Interviewer: The target is NapD, the periplasmic nitrate reductase chaperone from Zhouia amylolytica.

Target sequence: MPIISYLAHPYKGKKDNLVQEILRVKGCEVIPAQNEELLIVVTETSSKQEEEILKAKLDAIPSMKLLTMVSGFETPID

Starting nanobody, numbered sequentially along the chain: QVQLVESGGGLVQAGGSLRLSCAASGFTSSNYAVRWYRQAPGKEREWVAAIALNDDTTYYADSVKGRFTISRDNAKNTVYLQMNSLKPEDTAVYYCNVRVSSLFQPGEDYWGQGTQVTVSA

Here is the predicted structure of the unmutated complex.
């Protein structure tokens, strides 16, 4: 199962909006950085295909300026 | 290859309406978002509205909620922004954006050339 960490950069003034939008997406945890316009997003999905769909949902959020992968690994399902 | 053409901009009196169109080619049934942004002189570009193409979820900036409506025509690969009750502060160049998602890369943005909307008092 893929577990991936991202850095999410909101547009200016949209950090709180971005946090709320990410929290509505299943499979996401969000950790806002204090005093910075930056969020850590951690995802866990059941497959690479599911992770691609999840990332596309995150990328669609209009307050999301940039979403970059920081680290990722897969655990064997079997 | 994604190509984007905006149309529908123009000059309108306050309280009037315009409908912007974003005609896109290269659209497929993949995980994309189509978004509208605007940039007024001397200001940063800001998002206005978005539609996620996988489930048609719509998003609006607070400044346009209740006045603007984003929609799409899947048969024509066209996204519309219906702008009602226009105000002088809506004056800006409006850009269509498509964000193409990929797993191991930042989302790739494609931008149109922009269409001018001018709202006079």

Designer: Every structure and change in binding described here is a prediction, with no measurement behind it.

Interviewer: What happens with the nanobody edit Phe104→Tyr, where a CDR3 ring rests against target Met69?

Designer: The variant ranks better and becomes the reference. Tyrosine keeps the same partner, so the contacts don't explain the gain, though its hydroxyl may suit a partly exposed site.

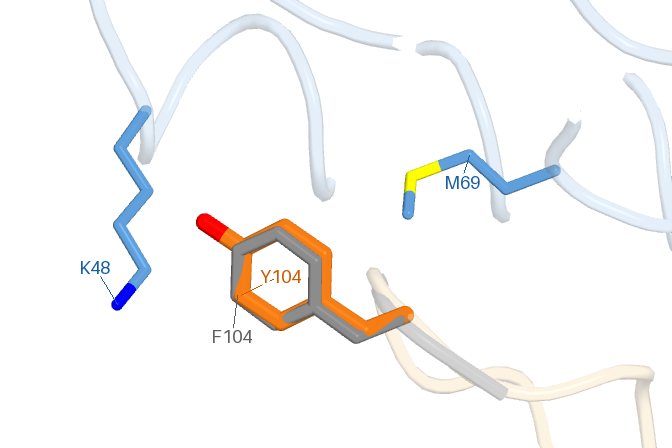
Phe104→Tyr near target Lys48 and Met69, with the old side chain gray, the new one orange and target residues blue. Here and below, any dashes link polar atoms that lie close in one sampled model; the text counts only contacts that most of the models share.

Interviewer: And Arg99→Phe? This CDR3 arginine lies against target Asp59 and hydrogen-bonds to the target backbone at Asp59, Met64 and Lys65.

Designer: It comes out far behind in the prediction, and the nanobody cannot be placed reliably. A phenyl ring has no way to donate hydrogen bonds to backbone carbonyls, so an anchor is probably lost.

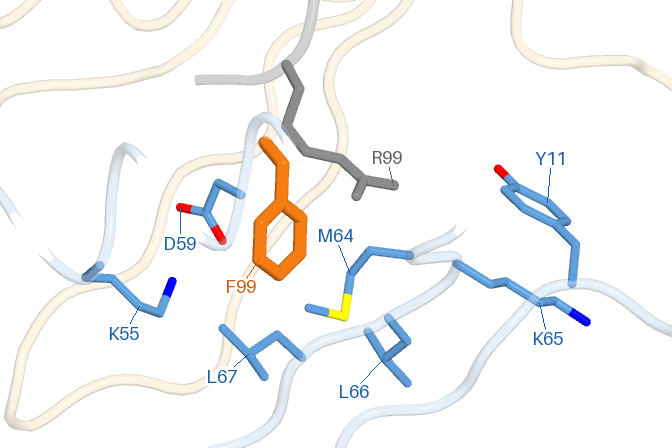
Arg99→Phe with target Asp59, Met64 and Lys65.

Interviewer: What about Ala52→Phe/Gly107→Ala? Ala52 in CDR2 only grazes target Ala60, and Gly107 in CDR3 hardly reaches target Lys55 and Asp59.

Designer: By the model, this variant is far more likely to bind, and both edits enter the reference. Phe52 covers target Ala56, Lys57 and Ala60, while Ala107 meets target Asp59. Binder Asp55 gains a salt bridge to target Lys57, although binder Tyr37 and Tyr59 lose touch with target Tyr11 and Ala60, respectively. The ring plausibly fills space above the helix's small alanines, and replacing glycine may steady CDR3, but their contributions can't be separated.

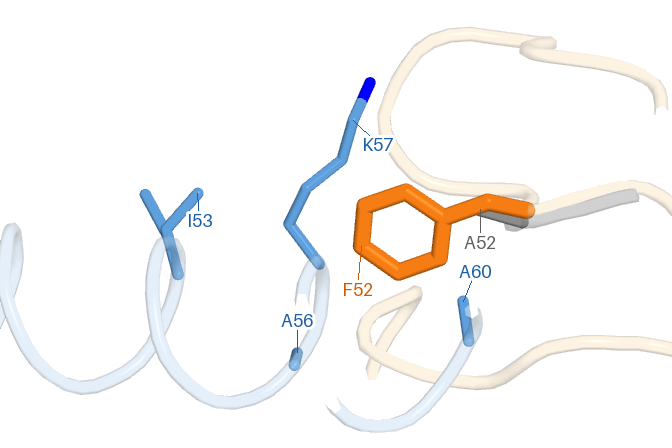
Ala52→Phe beside target Ala56, Lys57 and Ala60.

Interviewer: Take Phe52→Tyr/Ser102→Leu. One alters that ring on the helix, the other a CDR3 residue whose backbone hydrogen-bonds to target Lys55.

Designer: The pair ranks lower. Both positions keep their contacts, binder Ser101 adds a hydrogen bond to the backbone of target Ala56, and binder Tyr104 reaches target Ile4. Burying the new hydroxyl might outweigh those additions, though either edit could be responsible.

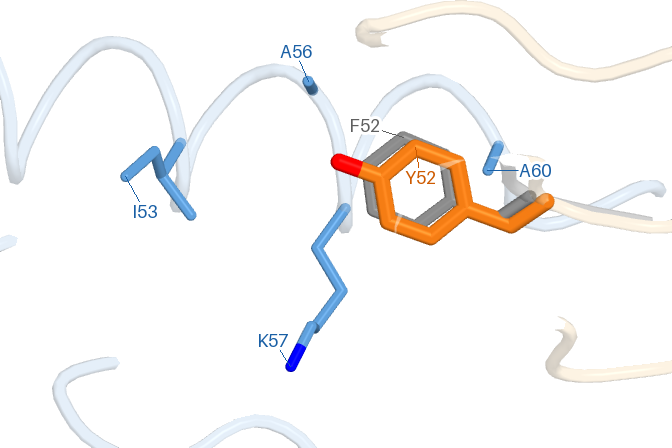
Phe52→Tyr beside target Ala56, Lys57 and Ala60.

Interviewer: How does Ser101→His/Leu103→Phe fare in CDR3? Ser101 touches target Ala56 and Asp59, hydrogen-bonding to the latter, and Leu103 lies along target Lys48, Glu51 and Glu52.

Designer: It ranks far worse. His101 keeps that bond and adds others to the target backbone at Glu52 and Ala56. Phe103 extends to target Met69, and binder Tyr104 bonds to target Lys48. These extra contacts don't explain the drop; perhaps the larger side chains strain the loop.

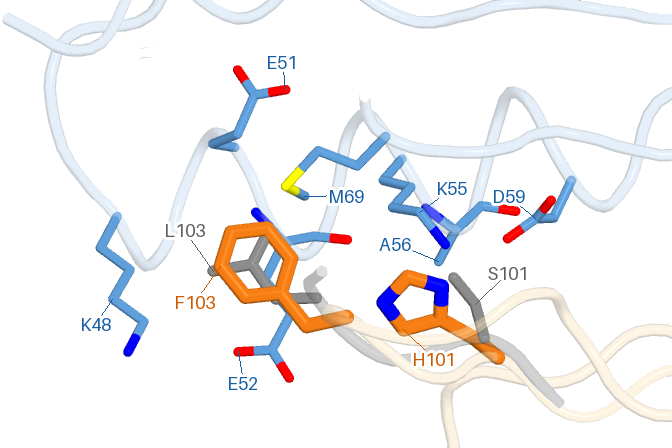
Ser101→His/Leu103→Phe with target Lys48, Glu52, Ala56, Asp59 and Met69.

Interviewer: And Phe52→Leu/Arg99→Tyr, replacing the ring on the helix and the arginine that bonds to the target backbone?

Designer: That falls far behind the reference, with no dependable binding arrangement. It echoes the earlier aromatic replacement of Arg99, making the lost arginine a likely cause, though leucine may contribute.

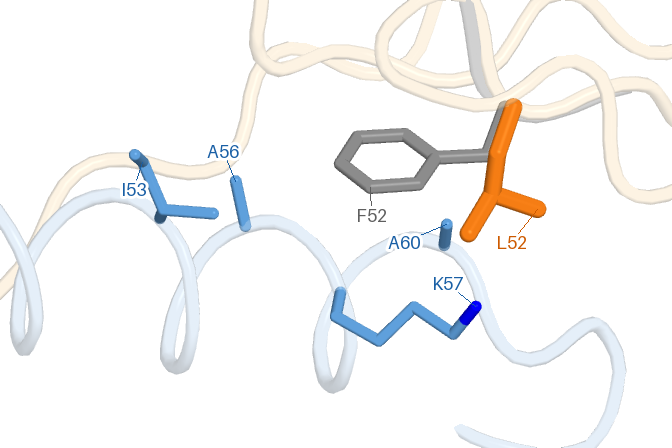
Phe52→Leu, with the variant laid onto the reference's pose, near target Ala56, Lys57 and Ala60.

Interviewer: What does Asn31→His/Tyr59→Thr do? Asn31 in CDR1 touches target Ala56, and Tyr59 in CDR2 leans on target Pro62.

Designer: It makes binding far less likely, by the model. His31 still meets target Ala56, but Thr59 has no consistent partner. Aromatic rings sit well against proline, and threonine is probably too short to substitute, though the histidine may also play a part.

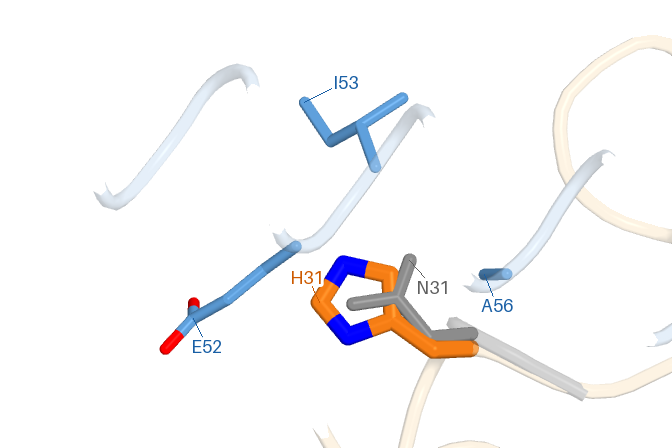
Asn31→His near target Glu52, Ile53 and Ala56.

Interviewer: Suppose the only edit is Tyr59→Phe, at that same contact with target Pro62.

Designer: The variant ranks far lower. Phe59 touches target Glu21, Ala60, Ile61 and Pro62, and binder Thr57 meets target Lys57, so the contacts offer no clear explanation. Only the hydroxyl is removed, which suggests it helps position the ring or keeps it compatible with polar surroundings.

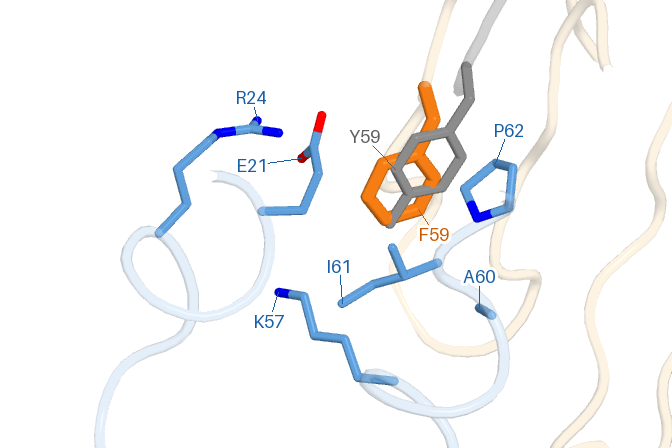
Tyr59→Phe among target Glu21, Ala60, Ile61 and Pro62.

Interviewer: How about Phe52→Leu/Ser102→Arg, at the ring over target Ala56, Lys57 and Ala60 and the backbone link to target Lys55?

Designer: It comes out behind. Arg102 preserves the backbone bond, but Leu52 no longer reaches target Ala56, and binder Pro106 leaves target Leu66. Leucine seems to cover the helix less fully, and a positive charge near the target's lysine may also cost something.

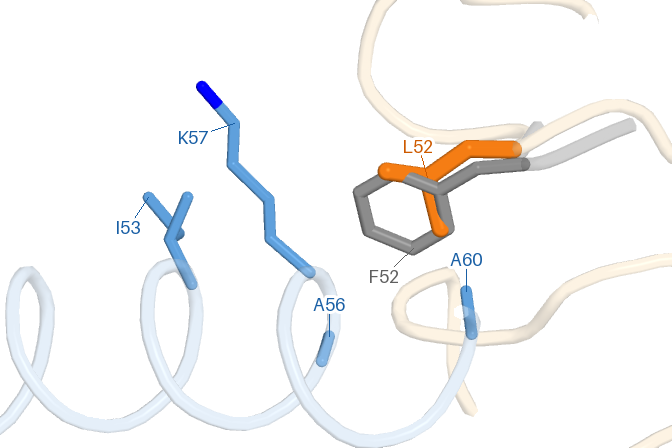
Phe52→Leu beside target Ala56, Lys57 and Ala60.

Interviewer: And Asn31→Leu/Leu103→Trp? The old residues meet target Ala56 and the target's Lys48, Glu51 and Glu52 patch, respectively.

Designer: This one ranks worse. Those contacts persist, with Leu31 adding target Ile53 and Trp103 adding target Met69. More hydrophobic bulk may be a poor match for this largely charged stretch of helix, though neither edit is isolated.

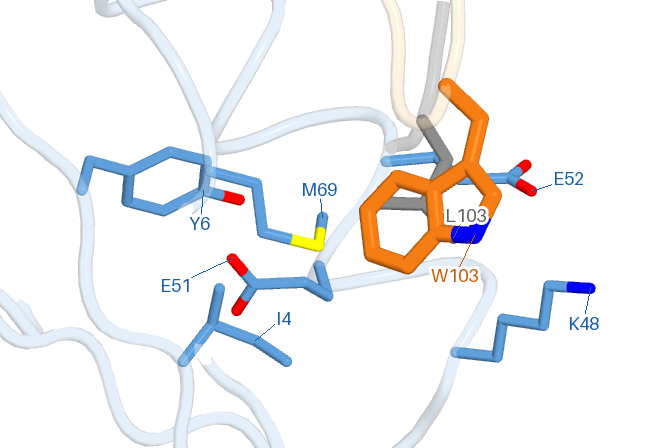
Leu103→Trp with target Lys48, Glu51, Glu52 and Met69.

Interviewer: What does Phe52→Tyr do by itself, over target Ala56, Lys57 and Ala60?

Designer: The prediction puts it behind the reference, although its partners are unchanged. Alanine methyl groups and a lysine's hydrocarbon stem likely offer the hydroxyl little in return for shedding water. This edit could therefore account for the earlier loss alongside Ser102→Leu.

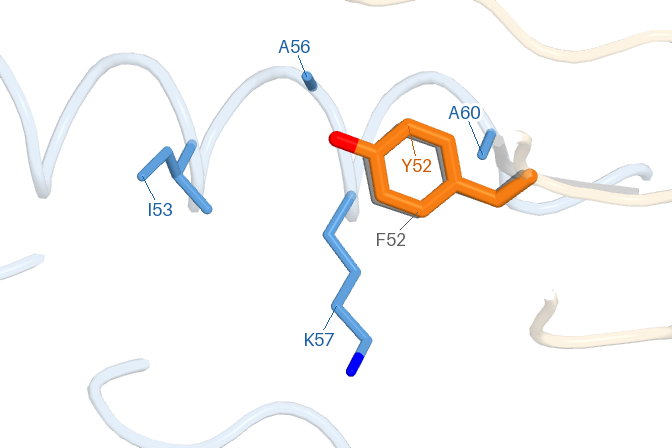
Phe52→Tyr near target Ile53, Ala56, Lys57 and Ala60.

Interviewer: What comes of Asn31→Val/Pro106→Ala? Asn31 touches target Ala56, and Pro106 in CDR3 rests on target Leu66.

Designer: It comes out far behind, and the model finds no convincing placement. Proline may both shape the loop and supply a nonpolar contact with the target strand, but valine could share the blame.

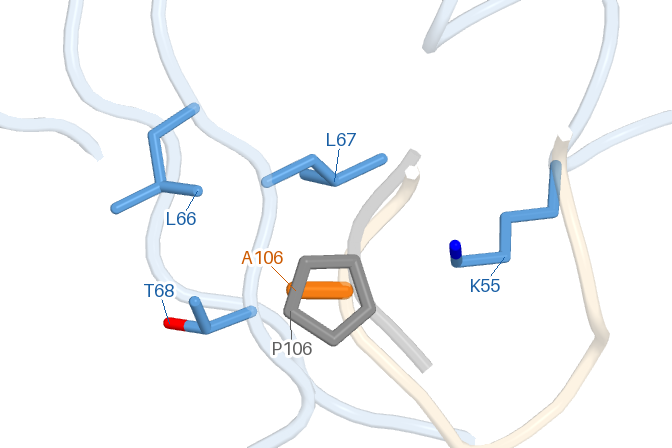
Pro106→Ala near target Lys55, Leu66, Leu67 and Thr68.

Interviewer: Consider Phe52→Leu/Tyr104→Phe, which replaces the ring over target Ala56, Lys57 and Ala60 and restores the original residue against target Met69.

Designer: It ranks far lower. Phe104 holds its contact, but Leu52 again misses target Ala56, and binder Ala33 loses target Ala60. Thinner coverage of the helix probably compounds the cost of undoing the favorable tyrosine edit.

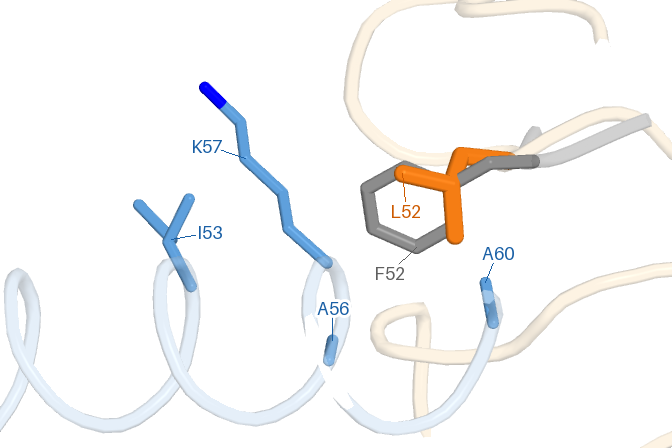
Phe52→Leu near target Ile53, Ala56, Lys57 and Ala60.

Interviewer: What about Ser101→Leu, where the serine sits against target Ala56 and hydrogen-bonds to target Asp59?

Designer: By the model, it is far less likely to bind, and its position on the target is uncertain. Leucine cannot make the side-chain bond and probably crowds the helix. Together with the His101 variant, this suggests a need for something both small and polar.

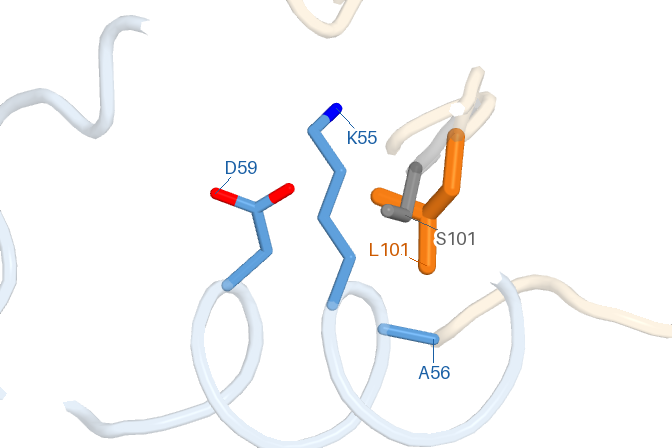
Ser101→Leu beside target Lys55, Ala56 and Asp59.

Interviewer: And Tyr59→Phe/Tyr104→Trp, changing the rings on target Pro62 and Met69?

Designer: The pair ranks far worse. Phe59 and binder Thr57 repeat the contacts seen with Tyr59→Phe alone, while Trp104 only brushes target Met69. The edit at 59 could suffice for the drop, so tryptophan's own effect is unclear.

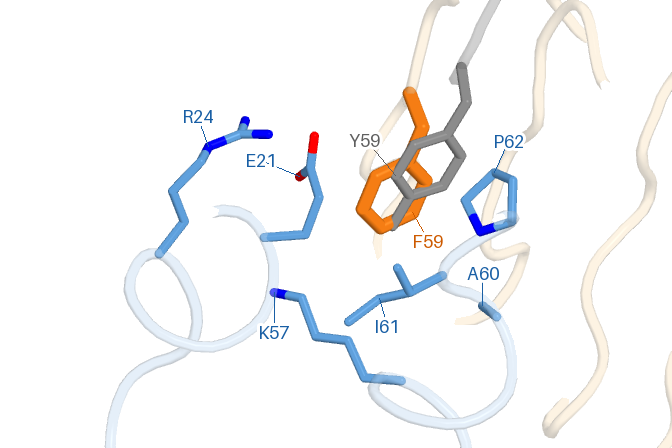
Tyr59→Phe with target Glu21, Lys57, Ala60, Ile61 and Pro62.

Interviewer: How does Leu53→Ile/Ser102→Leu fare? Binder Leu53 in CDR2 has no lasting target contact, and Ser102 makes the backbone bond to target Lys55.

Designer: It comes out ahead and becomes the reference. The new isoleucine still lacks a steady partner, and Leu102 keeps the bond. Binder Ser101 gains a hydrogen bond to the backbone of target Ala56, as in the other Leu102 variant. Leucine may therefore adjust the loop favorably, though neither edit can take sole credit.

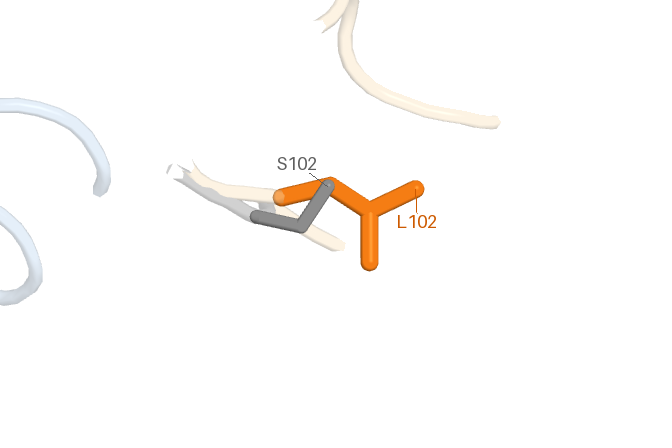
Ser102→Leu, with no target residue close enough to be drawn.

Interviewer: Which design is best overall?

Designer: That one, carrying Ala52→Phe/Leu53→Ile/Ser102→Leu/Phe104→Tyr/Gly107→Ala. It ranks far better than the start, with a confidently predicted interface.

Final sequence: QVQLVESGGGLVQAGGSLRLSCAASGFTSSNYAVRWYRQAPGKEREWVAAIFINDDTTYYADSVKGRFTISRDNAKNTVYLQMNSLKPEDTAVYYCNVRVSLLYQPAEDYWGQGTQVTVSA

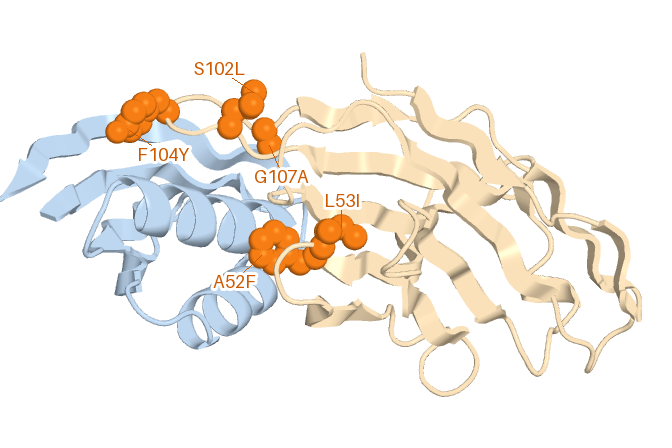
The final complex, with the target pale blue, the binder pale orange and side chains that differ from the start as orange spheres.

Interviewer: What does this target want from a binder?

Designer: The predictions favor close coverage of the target helix from Lys55 to Ala60. On the binder, that means a nonpolar ring at 52, a small hydrogen-bonding serine at 101, and arginine at 99 to reach the target backbone. Tyrosine is preferred to phenylalanine at 59 and 104, against target Pro62 and Met69. Binder Ala107, Ile53 and Leu102 are supported only as parts of pairs, as is keeping Asn31, Leu103 and Pro106.

The predictions disfavor aromatics at 99, bulk at 101, and tyrosine or probably leucine at 52. The same hydroxyl can help at one site and hurt at another, and additional contacts alone do not promise better predicted binding.